# Substitutions in a minibinder against a Trichomonas vaginalis Hsp20 protein

A tryptophan on a β-strand, grouped with tyrosine, isoleucine and proline side chains and bordered by charged residues, marked the binding site on the target, an Hsp20/alpha crystallin family protein from Trichomonas vaginalis. The binder was a helical minibinder of 75 residues. All structures and effects on binding were computed rather than measured, and may be mistaken.

Target sequence: MSVTKTTITAPSDSFETAASYLINIELPGIAKKDVNIDISENIISVKAEKKGPCKDYTKIDSGRVYGSIESSWKVPKDGDAEKITAALNEGLLTITIPKTKKREIKINLE

Starting binder sequence: QSARAAGYFIAGLGPLSPDELRRAVSLMSPRDLRNLLFHALFSVDAQAGMSPEEKEQYERARDAFIEAAHEYLAQ

A model of the two together, with the target as the first chain:
Amino acid sequence: MSVTKTTITAPSDSFETAASYLINIELPGIAKKDVNIDISENIISVKAEKKGPCKDYTKIDSGRVYGSIESSWKVPKDGDAEKITAALNEGLLTITIPKTKKREIKINLE
Amino acid sequence: QSARAAGYFIAGLGPLSPDELRRAVSLMSPRDLRNLLFHALFSVDAQAGMSPEEKEQYERARDAFIEAAHEYLAQ
């Protein structure tokens, strides 16, 4: 039997500082081993799996959506793809893209 | 929806002079400016389907837009 994989969109934010771009992705309840981050050809790809509680279950009531999370971002022209870092802390994945040229920014974006 | 629409909108800014672009940026709502800047910086699909010539023009318009947005936000 072919299983159609459900793809979901995780809430995310992006920010710009003088030194970096920041991308935050909400991945609550997802273990680090279930998160895959690839950086290739100036594209950041994040893939994660939000698994159900076990293999055999019947859903009775659920406000959560389970399945694959897939998101991609282009590295900005002034971003340094070779120095990108990522950290997963308390269900928040933070990707940091250092700039190749620092730029001072007064932040009032909403 | 928003990536390709943002791409075409940004491309349409290409003919503007620097002063016209600064004014256009200053007249955008914060929401529209944020959305366009997100797509200019991060969108994989903003230039999907463009010819090589269209991509070159888009990239020039995009770079000018990013510079104007940064200048506006630095005030």
């Amino acid at each position: 039997m072919s299983v159609t994989k459900t793809t979901i969109t995780a809430p995310s934010d992006s920010f710009e500082t003088a030194a970096s771009y920041l991308i935050n992705i909400e991945l609550p309840g997802i273990a680090k081993k279930d998160v895959n981050i690839d950086i290739s050809e100036n594209i950041i790809s994040v893939k994660a799996e939000k698994k159900g509680p076990c293999k055999d279950y019947t859903k009775i009531d659920s406000g959560r959506v389970y399945g694959s999370i897939e998101s991609s971002w282009k590295v900005p022209k002034d971003g340094d793809a070779e120095k990108i870092t990522a950290a997963l802390n308390e269900g928040l994945l933070t990707i940091t893209i250092p700039k190749t040229k620092k730029r001072e920014i007064k932040i009032n974006l909403e | 929806q928003s990536a390709r629409a943002a791409g075409y909108f940004i491309a349409g800014l290409g003919p503007l002079s620097p002063d016209e672009l600064r004014r256009a940026v200053s007249l955008m709502s914060p929401r529209d400016l944020r959305n366009l800047l997100f797509h200019a910086l991060f969108s994989v699909d903003a230039q999907a389907g463009m010819s090589p010539e269209e991509k070159e023009q888009y990239e020039r318009a995009r770079d000018a837009f990013i510079e104007a947005a940064h200048e506006y936000l630095a005030q």

In the starting design, which was the first lead, Phe38, Leu41 and Phe42 of binder helix 3 and Val44 of the following loop covered the patch around target Trp73. Helix 4 faced target Glu16, Lys77 and Arg103. Each candidate was made from the current lead and compared with it, and its substitutions were carried forward only if it became the new lead.

## Polar border and helix 3

Candidate 1 carried p.Leu37Tyr/p.His70Arg. Leu37 in helix 3 had no persistent target contact, while His70 in helix 4 hydrogen-bonded to target Glu16 and Arg103. Predicted binding was improved, and this became the current lead. Tyr37 hydrogen-bonded to target Glu16, and Arg70 formed salt bridges with target Glu16 and Asp78 and a hydrogen bond to Tyr21. Together these probably outweighed Arg70's proximity to the positive target Lys99 and the loss of binder Glu67's salt bridge with target Arg103.

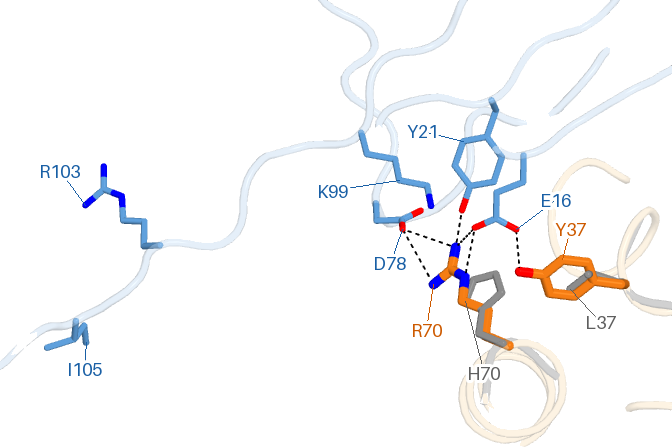
The p.Leu37Tyr/p.His70Arg substitutions, with old side chains in gray, new ones in orange, and target residues including Glu16, Tyr21 and Asp78 in blue. These views use one predicted model apiece and draw its polar contacts as dashes; the description keeps to bonds found in a majority of the models.

Candidate 2, p.Ala40Val/p.Asp63His, changed a helix 3 alanine with no lasting target contact and a helix 4 aspartate paired with target Lys77. It was far less likely to bind, by the model, and could not be placed reliably. Loss of the salt bridge or crowding by valine may have been responsible.

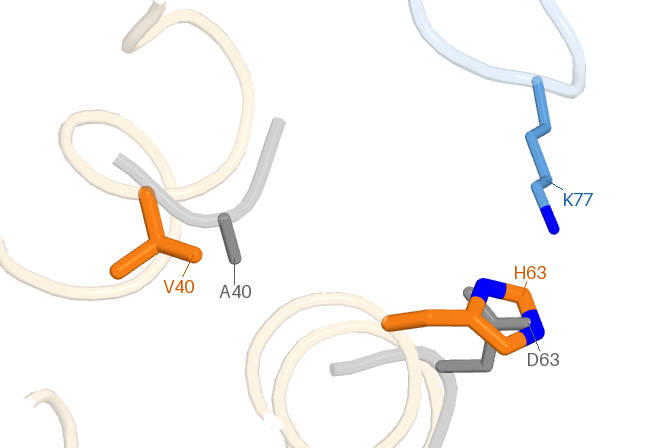
The p.Ala40Val/p.Asp63His substitutions with target Lys77.

Candidate 3 combined p.Phe42Val/p.Arg70Thr. Phe42 lay against target Ser14, Tyr21, Ile23, Trp73 and Pro76 and shared a backbone hydrogen bond with Lys74, while Arg70 bridged target Glu16 and Asp78. Predicted binding was sharply reduced, with no dependable binding mode. The shorter side chains probably fell short of both the hydrophobic patch and the acidic pair.

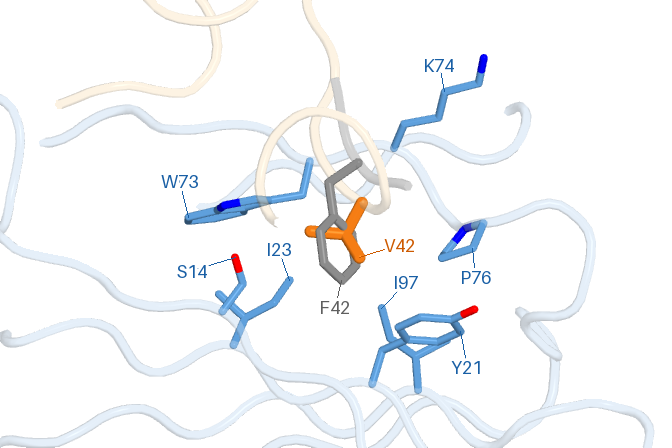
Close-up of p.Phe42Val with target Tyr21, Ile23, Trp73 and Pro76.

## Hydrophobic patch and its neighbors

In candidate 4, p.Phe42Met/p.Val44Ser replaced the same phenylalanine and the loop valine that rested against target Ile43, Ser72, Trp73 and Lys74. Predicted affinity was lower. Met42 kept the backbone bond and all packing partners except target Ser14, but Ser44 only grazed target Ile43 and Lys74. Less nonpolar surface was probably buried.

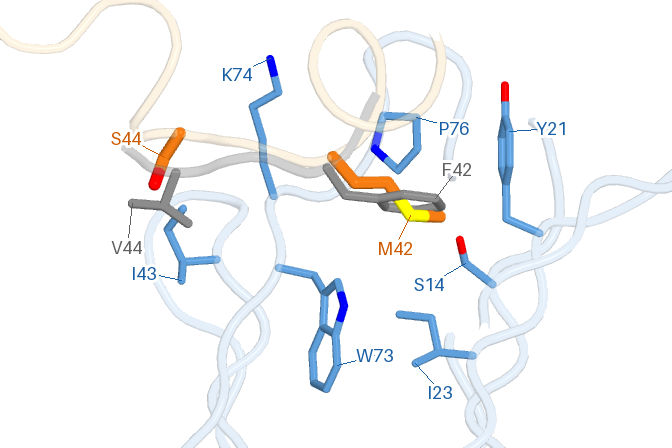
The p.Phe42Met/p.Val44Ser substitutions with target Tyr21, Ile43 and Trp73.

Candidate 5, p.Val44Gln/p.Arg70Gln, put glutamine in place of that valine and of the arginine engaging the target's acidic pair. The change was predicted to be strongly deleterious, and the binder's position became uncertain. Being polar but uncharged, glutamine plausibly reproduced neither valine's hydrophobic fit nor arginine's ion pairs.

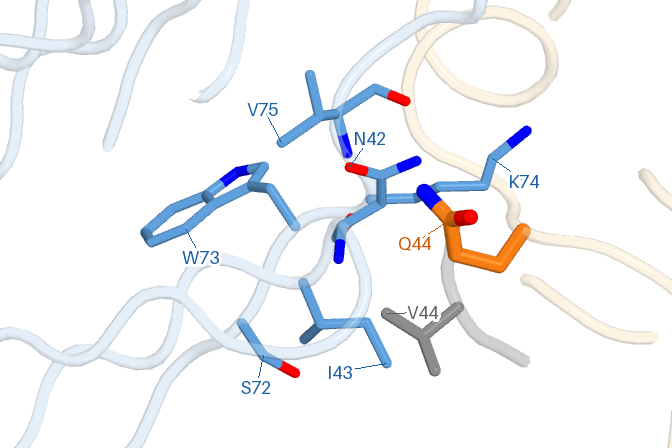
The p.Val44Gln substitution, superimposed on the lead's pose, with target Ile43, Ser72 and Trp73.

Candidate 6 introduced p.Phe38Leu/p.Asp63Glu where Phe38 contacted target Ser14 and Trp73 and Asp63 paired with target Lys77. Although chemically conservative, the pair was predicted to destabilize the complex greatly, and no credible arrangement emerged. Aromatic shape at position 38, the length of the acid at 63, or both may have mattered.

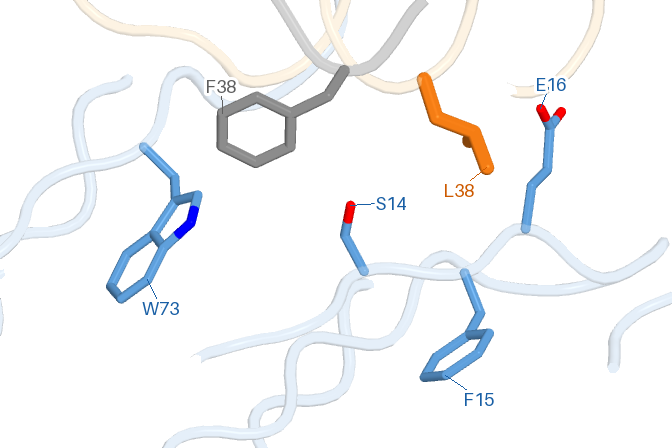
Close-up of p.Phe38Leu with target Ser14, Phe15, Glu16 and Trp73.

Candidate 7, p.Tyr37Lys/p.Arg70Ile, replaced the tyrosine and arginine that converged on target Glu16. Predicted affinity was much lower, and the interface was poorly defined. Isoleucine could form no salt bridges, and a positive charge at position 37 apparently did not compensate.

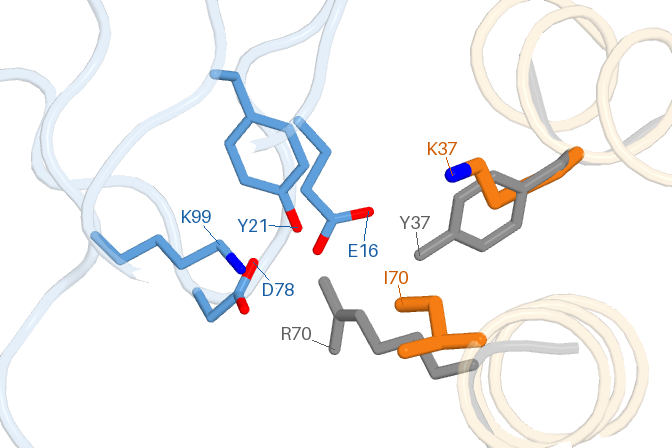
The p.Tyr37Lys/p.Arg70Ile substitutions, overlaid on the lead's pose, with target Glu16, Tyr21, Asp78 and Lys99.

Candidate 8 carried p.Tyr37Lys/p.Phe38Tyr/p.Phe42Gln/p.Val44Ile, altering a hydrogen-bond partner of target Glu16 and the nonpolar residues around target Trp73. By the model, it was much less likely to bind, and it lacked a reliable orientation. Polar glutamine on the hydrophobic patch was a plausible cause, though the four effects could not be separated.

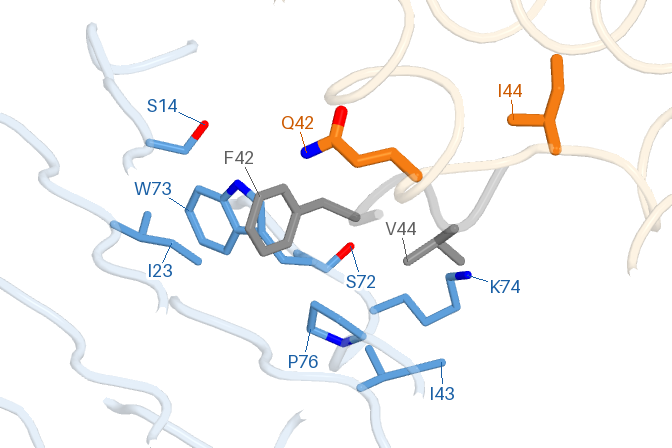
The p.Phe42Gln/p.Val44Ile substitutions, overlaid on the lead's pose, with target Ile23, Ile43 and Trp73.

In candidate 9, p.Phe42Tyr/p.Arg70Ile added a hydroxyl to the ring contacting target Tyr21 and Trp73 and removed the arginine paired with target Glu16 and Asp78. Predicted binding was greatly reduced, and contacts could not be assigned. Burial of the hydroxyl and loss of the charge could each have contributed.

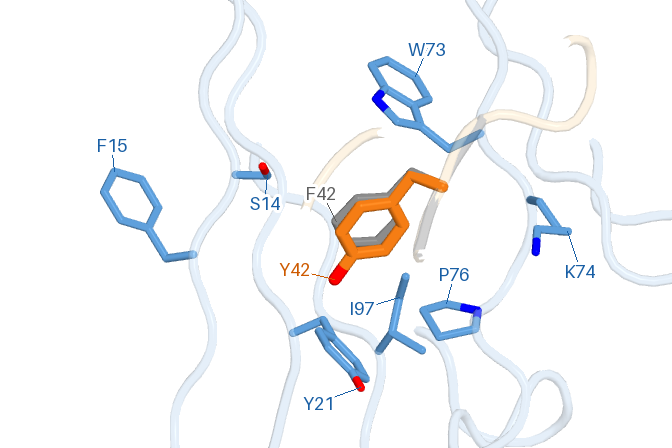
The p.Phe42Tyr substitution, superimposed on the lead's pose, with target Tyr21, Trp73 and Pro76.

## Surroundings of target Trp73 and Lys74

Candidate 10 carried p.Gln47Thr/p.Arg62Ser. Gln47 in the loop had no regular target partner, and Arg62 in helix 4 lay near target Lys74. The pair was predicted to be beneficial and was carried forward. Neither new residue held a target contact, so relief of repulsion between positive charges was the likeliest explanation, although Thr47 may also have contributed.

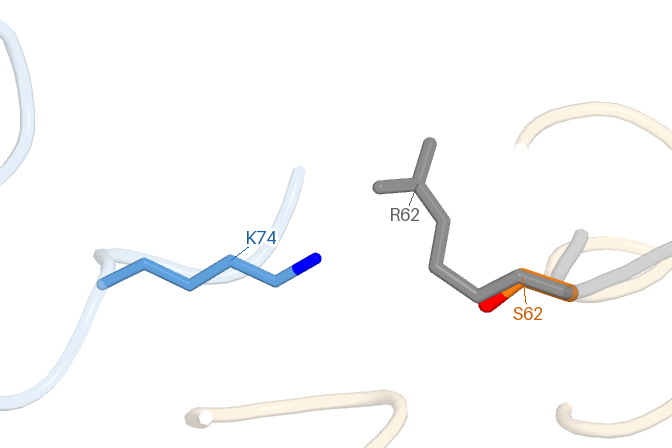
Close-up of p.Arg62Ser with target Lys74.

Candidate 11, p.Phe38Met/p.Phe42Lys, exchanged both aromatic rings that met target Trp73. Predicted affinity was far lower, and no trustworthy complex was obtained. Flexible chains probably covered the patch poorly, and burying lysine's charge there would have been costly.

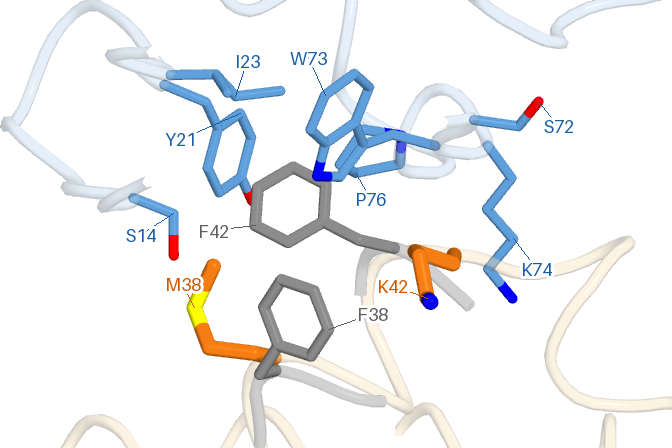
The p.Phe38Met/p.Phe42Lys substitutions, overlaid on the lead's pose, with target Ser14, Tyr21 and Trp73.

Candidate 12 altered the loop with p.Ser43Thr/p.Val44Ile. Binder Ser43 only brushed target Lys74, whereas Val44 sat against target Ile43, Ser72, Trp73 and Lys74. Predicted binding was essentially unchanged, and the current lead was retained. Both new residues kept the old contacts, suggesting that a slightly larger branched hydrophobe fitted at position 44 without adding much.

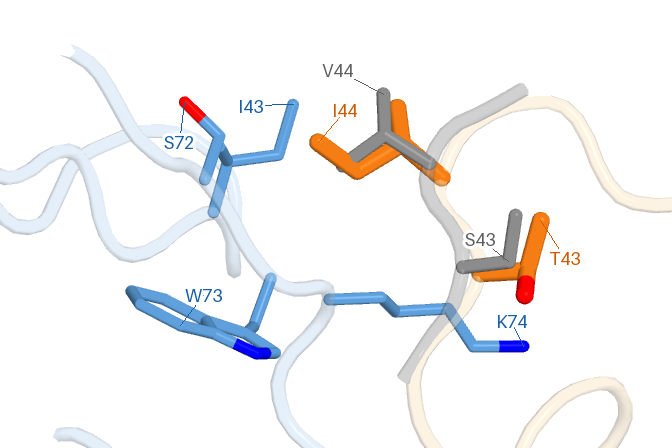
The p.Ser43Thr/p.Val44Ile substitutions with target Ile43, Ser72, Trp73 and Lys74.

In candidate 13, p.Leu41Gln/p.Phe42Tyr changed adjacent helix 3 residues that both contacted target Tyr21 and Pro76. This was predicted to destabilize the complex markedly. Yet the contacts persisted and Gln41 gained a hydrogen bond to target Tyr21, so the contacts alone did not explain the result. Stripping water from the new polar groups may have cost more than that bond returned.

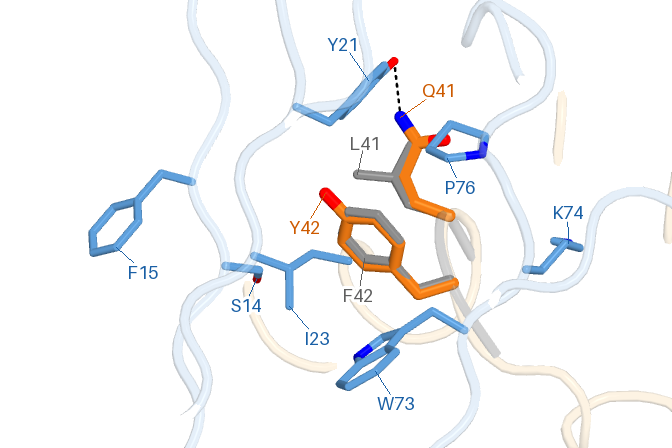
The p.Leu41Gln/p.Phe42Tyr substitutions with target Tyr21, Ile23, Trp73 and Pro76.

## Interface margin and outlying positions

Candidate 14, p.Tyr37Leu/p.Ala64Arg, restored leucine where Tyr37 hydrogen-bonded to target Glu16 and changed a helix 4 alanine with no sustained target contact. Predicted binding was reduced. Neither new residue engaged the target, which was consistent with a useful role for the tyrosine's hydrogen bond, although an effect of Arg64 was not excluded.

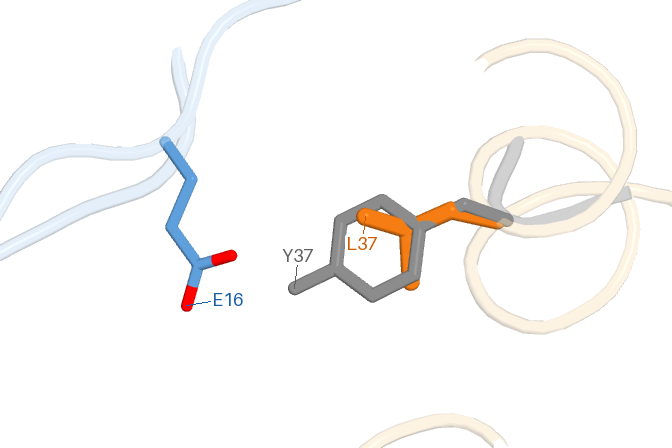
Close-up of p.Tyr37Leu with target Glu16.

Candidate 15 carried p.Tyr8Arg/p.Pro30Leu/p.Ser43Thr/p.Gln57Arg. Tyr8, Pro30 and Gln57, in helices 1, 3 and 4 respectively, made no persistent target contact, and Ser43 lightly touched target Lys74. Predicted affinity was higher, and this became the current lead. Thr43 kept the glancing contact, the other new residues gained none, and Val44 ceased to lie against target Lys74. The contacts did not account for the gain, which may have reflected the binder's own fold or overall charge.

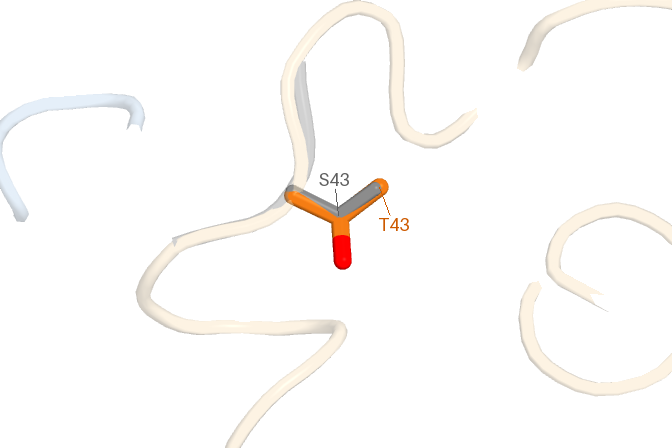
Close-up of p.Ser43Thr, with no target residue near enough to be drawn.

## Helix 3 face and adjoining loop

Candidate 16 combined p.Leu41Gln/p.Phe42Tyr/p.Ala46Asp/p.Arg70Ala. Leu41 and Phe42 covered target Tyr21 and Pro76, Ala46 in the loop skimmed target Lys74, and Arg70 held the target's acidic pair. The set was predicted to be highly deleterious, leaving the binding mode unresolved. Any attraction between Asp46 and target Lys74 apparently could not offset a more polar helix face and the missing arginine.

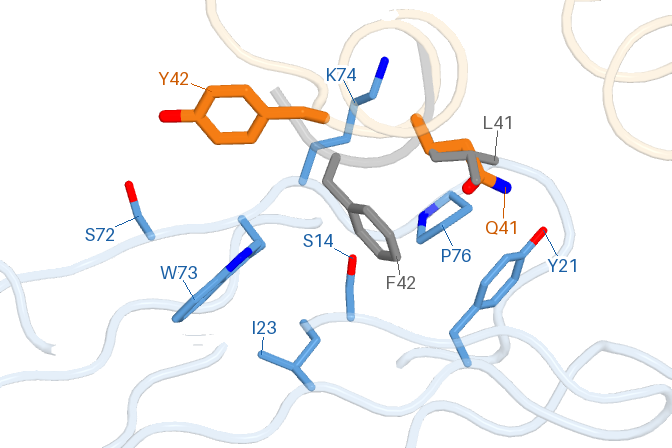
The p.Leu41Gln/p.Phe42Tyr substitutions, overlaid on the lead's pose, with target Tyr21, Trp73 and Pro76.

Candidate 17, p.Leu41Glu/p.Phe42His, again changed the pair covering target Tyr21 and Pro76. The model found it far less likely to bind and gave it no settled position. A carboxylate and a polar imidazole ring were probably poor matches for this largely nonpolar surface.

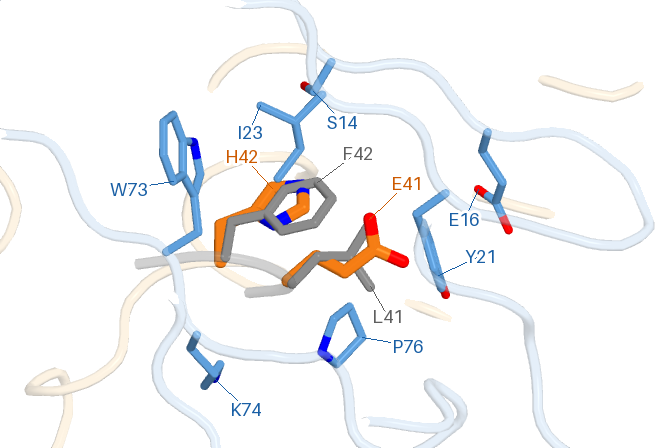
The p.Leu41Glu/p.Phe42His substitutions, superimposed on the lead's pose, with target Glu16, Tyr21 and Trp73.

Candidate 18 carried p.Leu41Gln/p.Val44Ala/p.Asp63Ile/p.Arg70Ala. Leu41 and Val44 lay on the hydrophobic patch, while Asp63 and Arg70 formed salt bridges at its border. Predicted binding was severely reduced, with no well-defined complex. Nonpolar coverage and charge pairing were probably lost together.

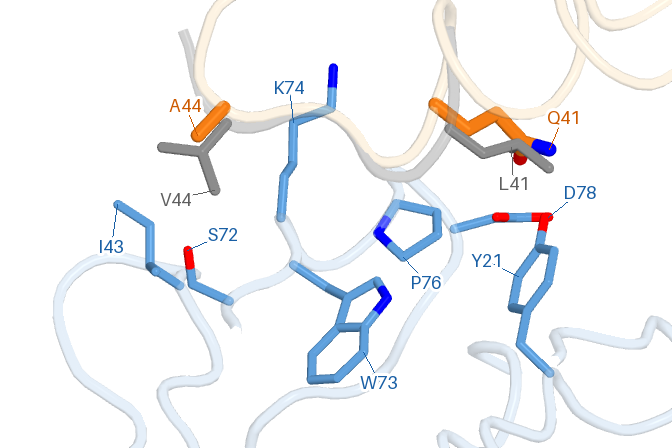
The p.Leu41Gln/p.Val44Ala substitutions, overlaid on the lead's pose, with target Tyr21, Ile43 and Trp73.

Candidate 19 introduced p.Ala40Thr/p.Thr43Ile. In the current lead, Ala40 made a backbone hydrogen bond to target Lys74, which Thr43 touched only marginally. Predicted affinity was much lower. Both contacts survived, leaving the drop unexplained. A β-branched residue may have strained helix 3, or isoleucine may have suited the loop poorly.

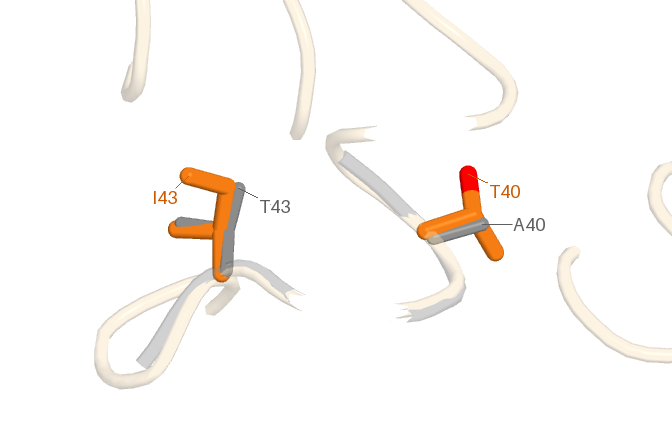
Close-up of p.Ala40Thr/p.Thr43Ile, with no target residue near enough to be drawn.

## The interface as a whole

Candidate 15 was the best design overall, with a confidently modelled interface and predicted binding greatly improved over the start. It had accumulated p.Tyr8Arg/p.Pro30Leu/p.Leu37Tyr/p.Ser43Thr/p.Gln47Thr/p.Gln57Arg/p.Arg62Ser/p.His70Arg.

Final binder sequence: QSARAAGRFIAGLGPLSPDELRRAVSLMSLRDLRNLYFHALFTVDATAGMSPEEKERYERASDAFIEAAREYLAQ

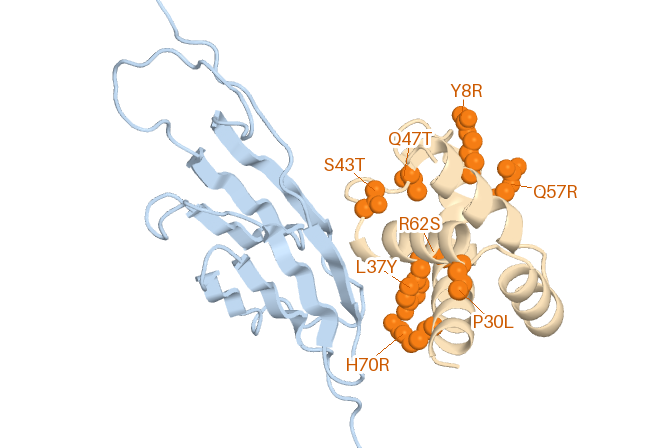
The final complex, with the target in pale blue, the binder in pale orange, and side chains that differ from the start as orange spheres.

The predictions favored a nonpolar face over target Tyr21, Ile23, Ile43, Trp73 and Pro76. On the binder, this meant phenylalanine at 38 and 42, leucine at 41, and valine or isoleucine at 44, with backbone hydrogen bonds from positions 40 and 42 to target Lys74. Around that face they favored matched polar partners: Tyr37 for target Glu16, Arg70 for target Glu16 and Asp78, and Asp63 for target Lys77, along with a small neutral residue at 62.

The predictions disfavored polar or charged side chains on the hydrophobic face, even tyrosine at 42, and every candidate that gave up Phe38, Asp63 or Arg70 or placed a β-branched residue at 40. A positive charge near target Lys74 also appeared best avoided. Because substitutions always came in combination, these preferences were inferred from patterns across candidates, and were best supported at the repeatedly varied positions 42 and 70.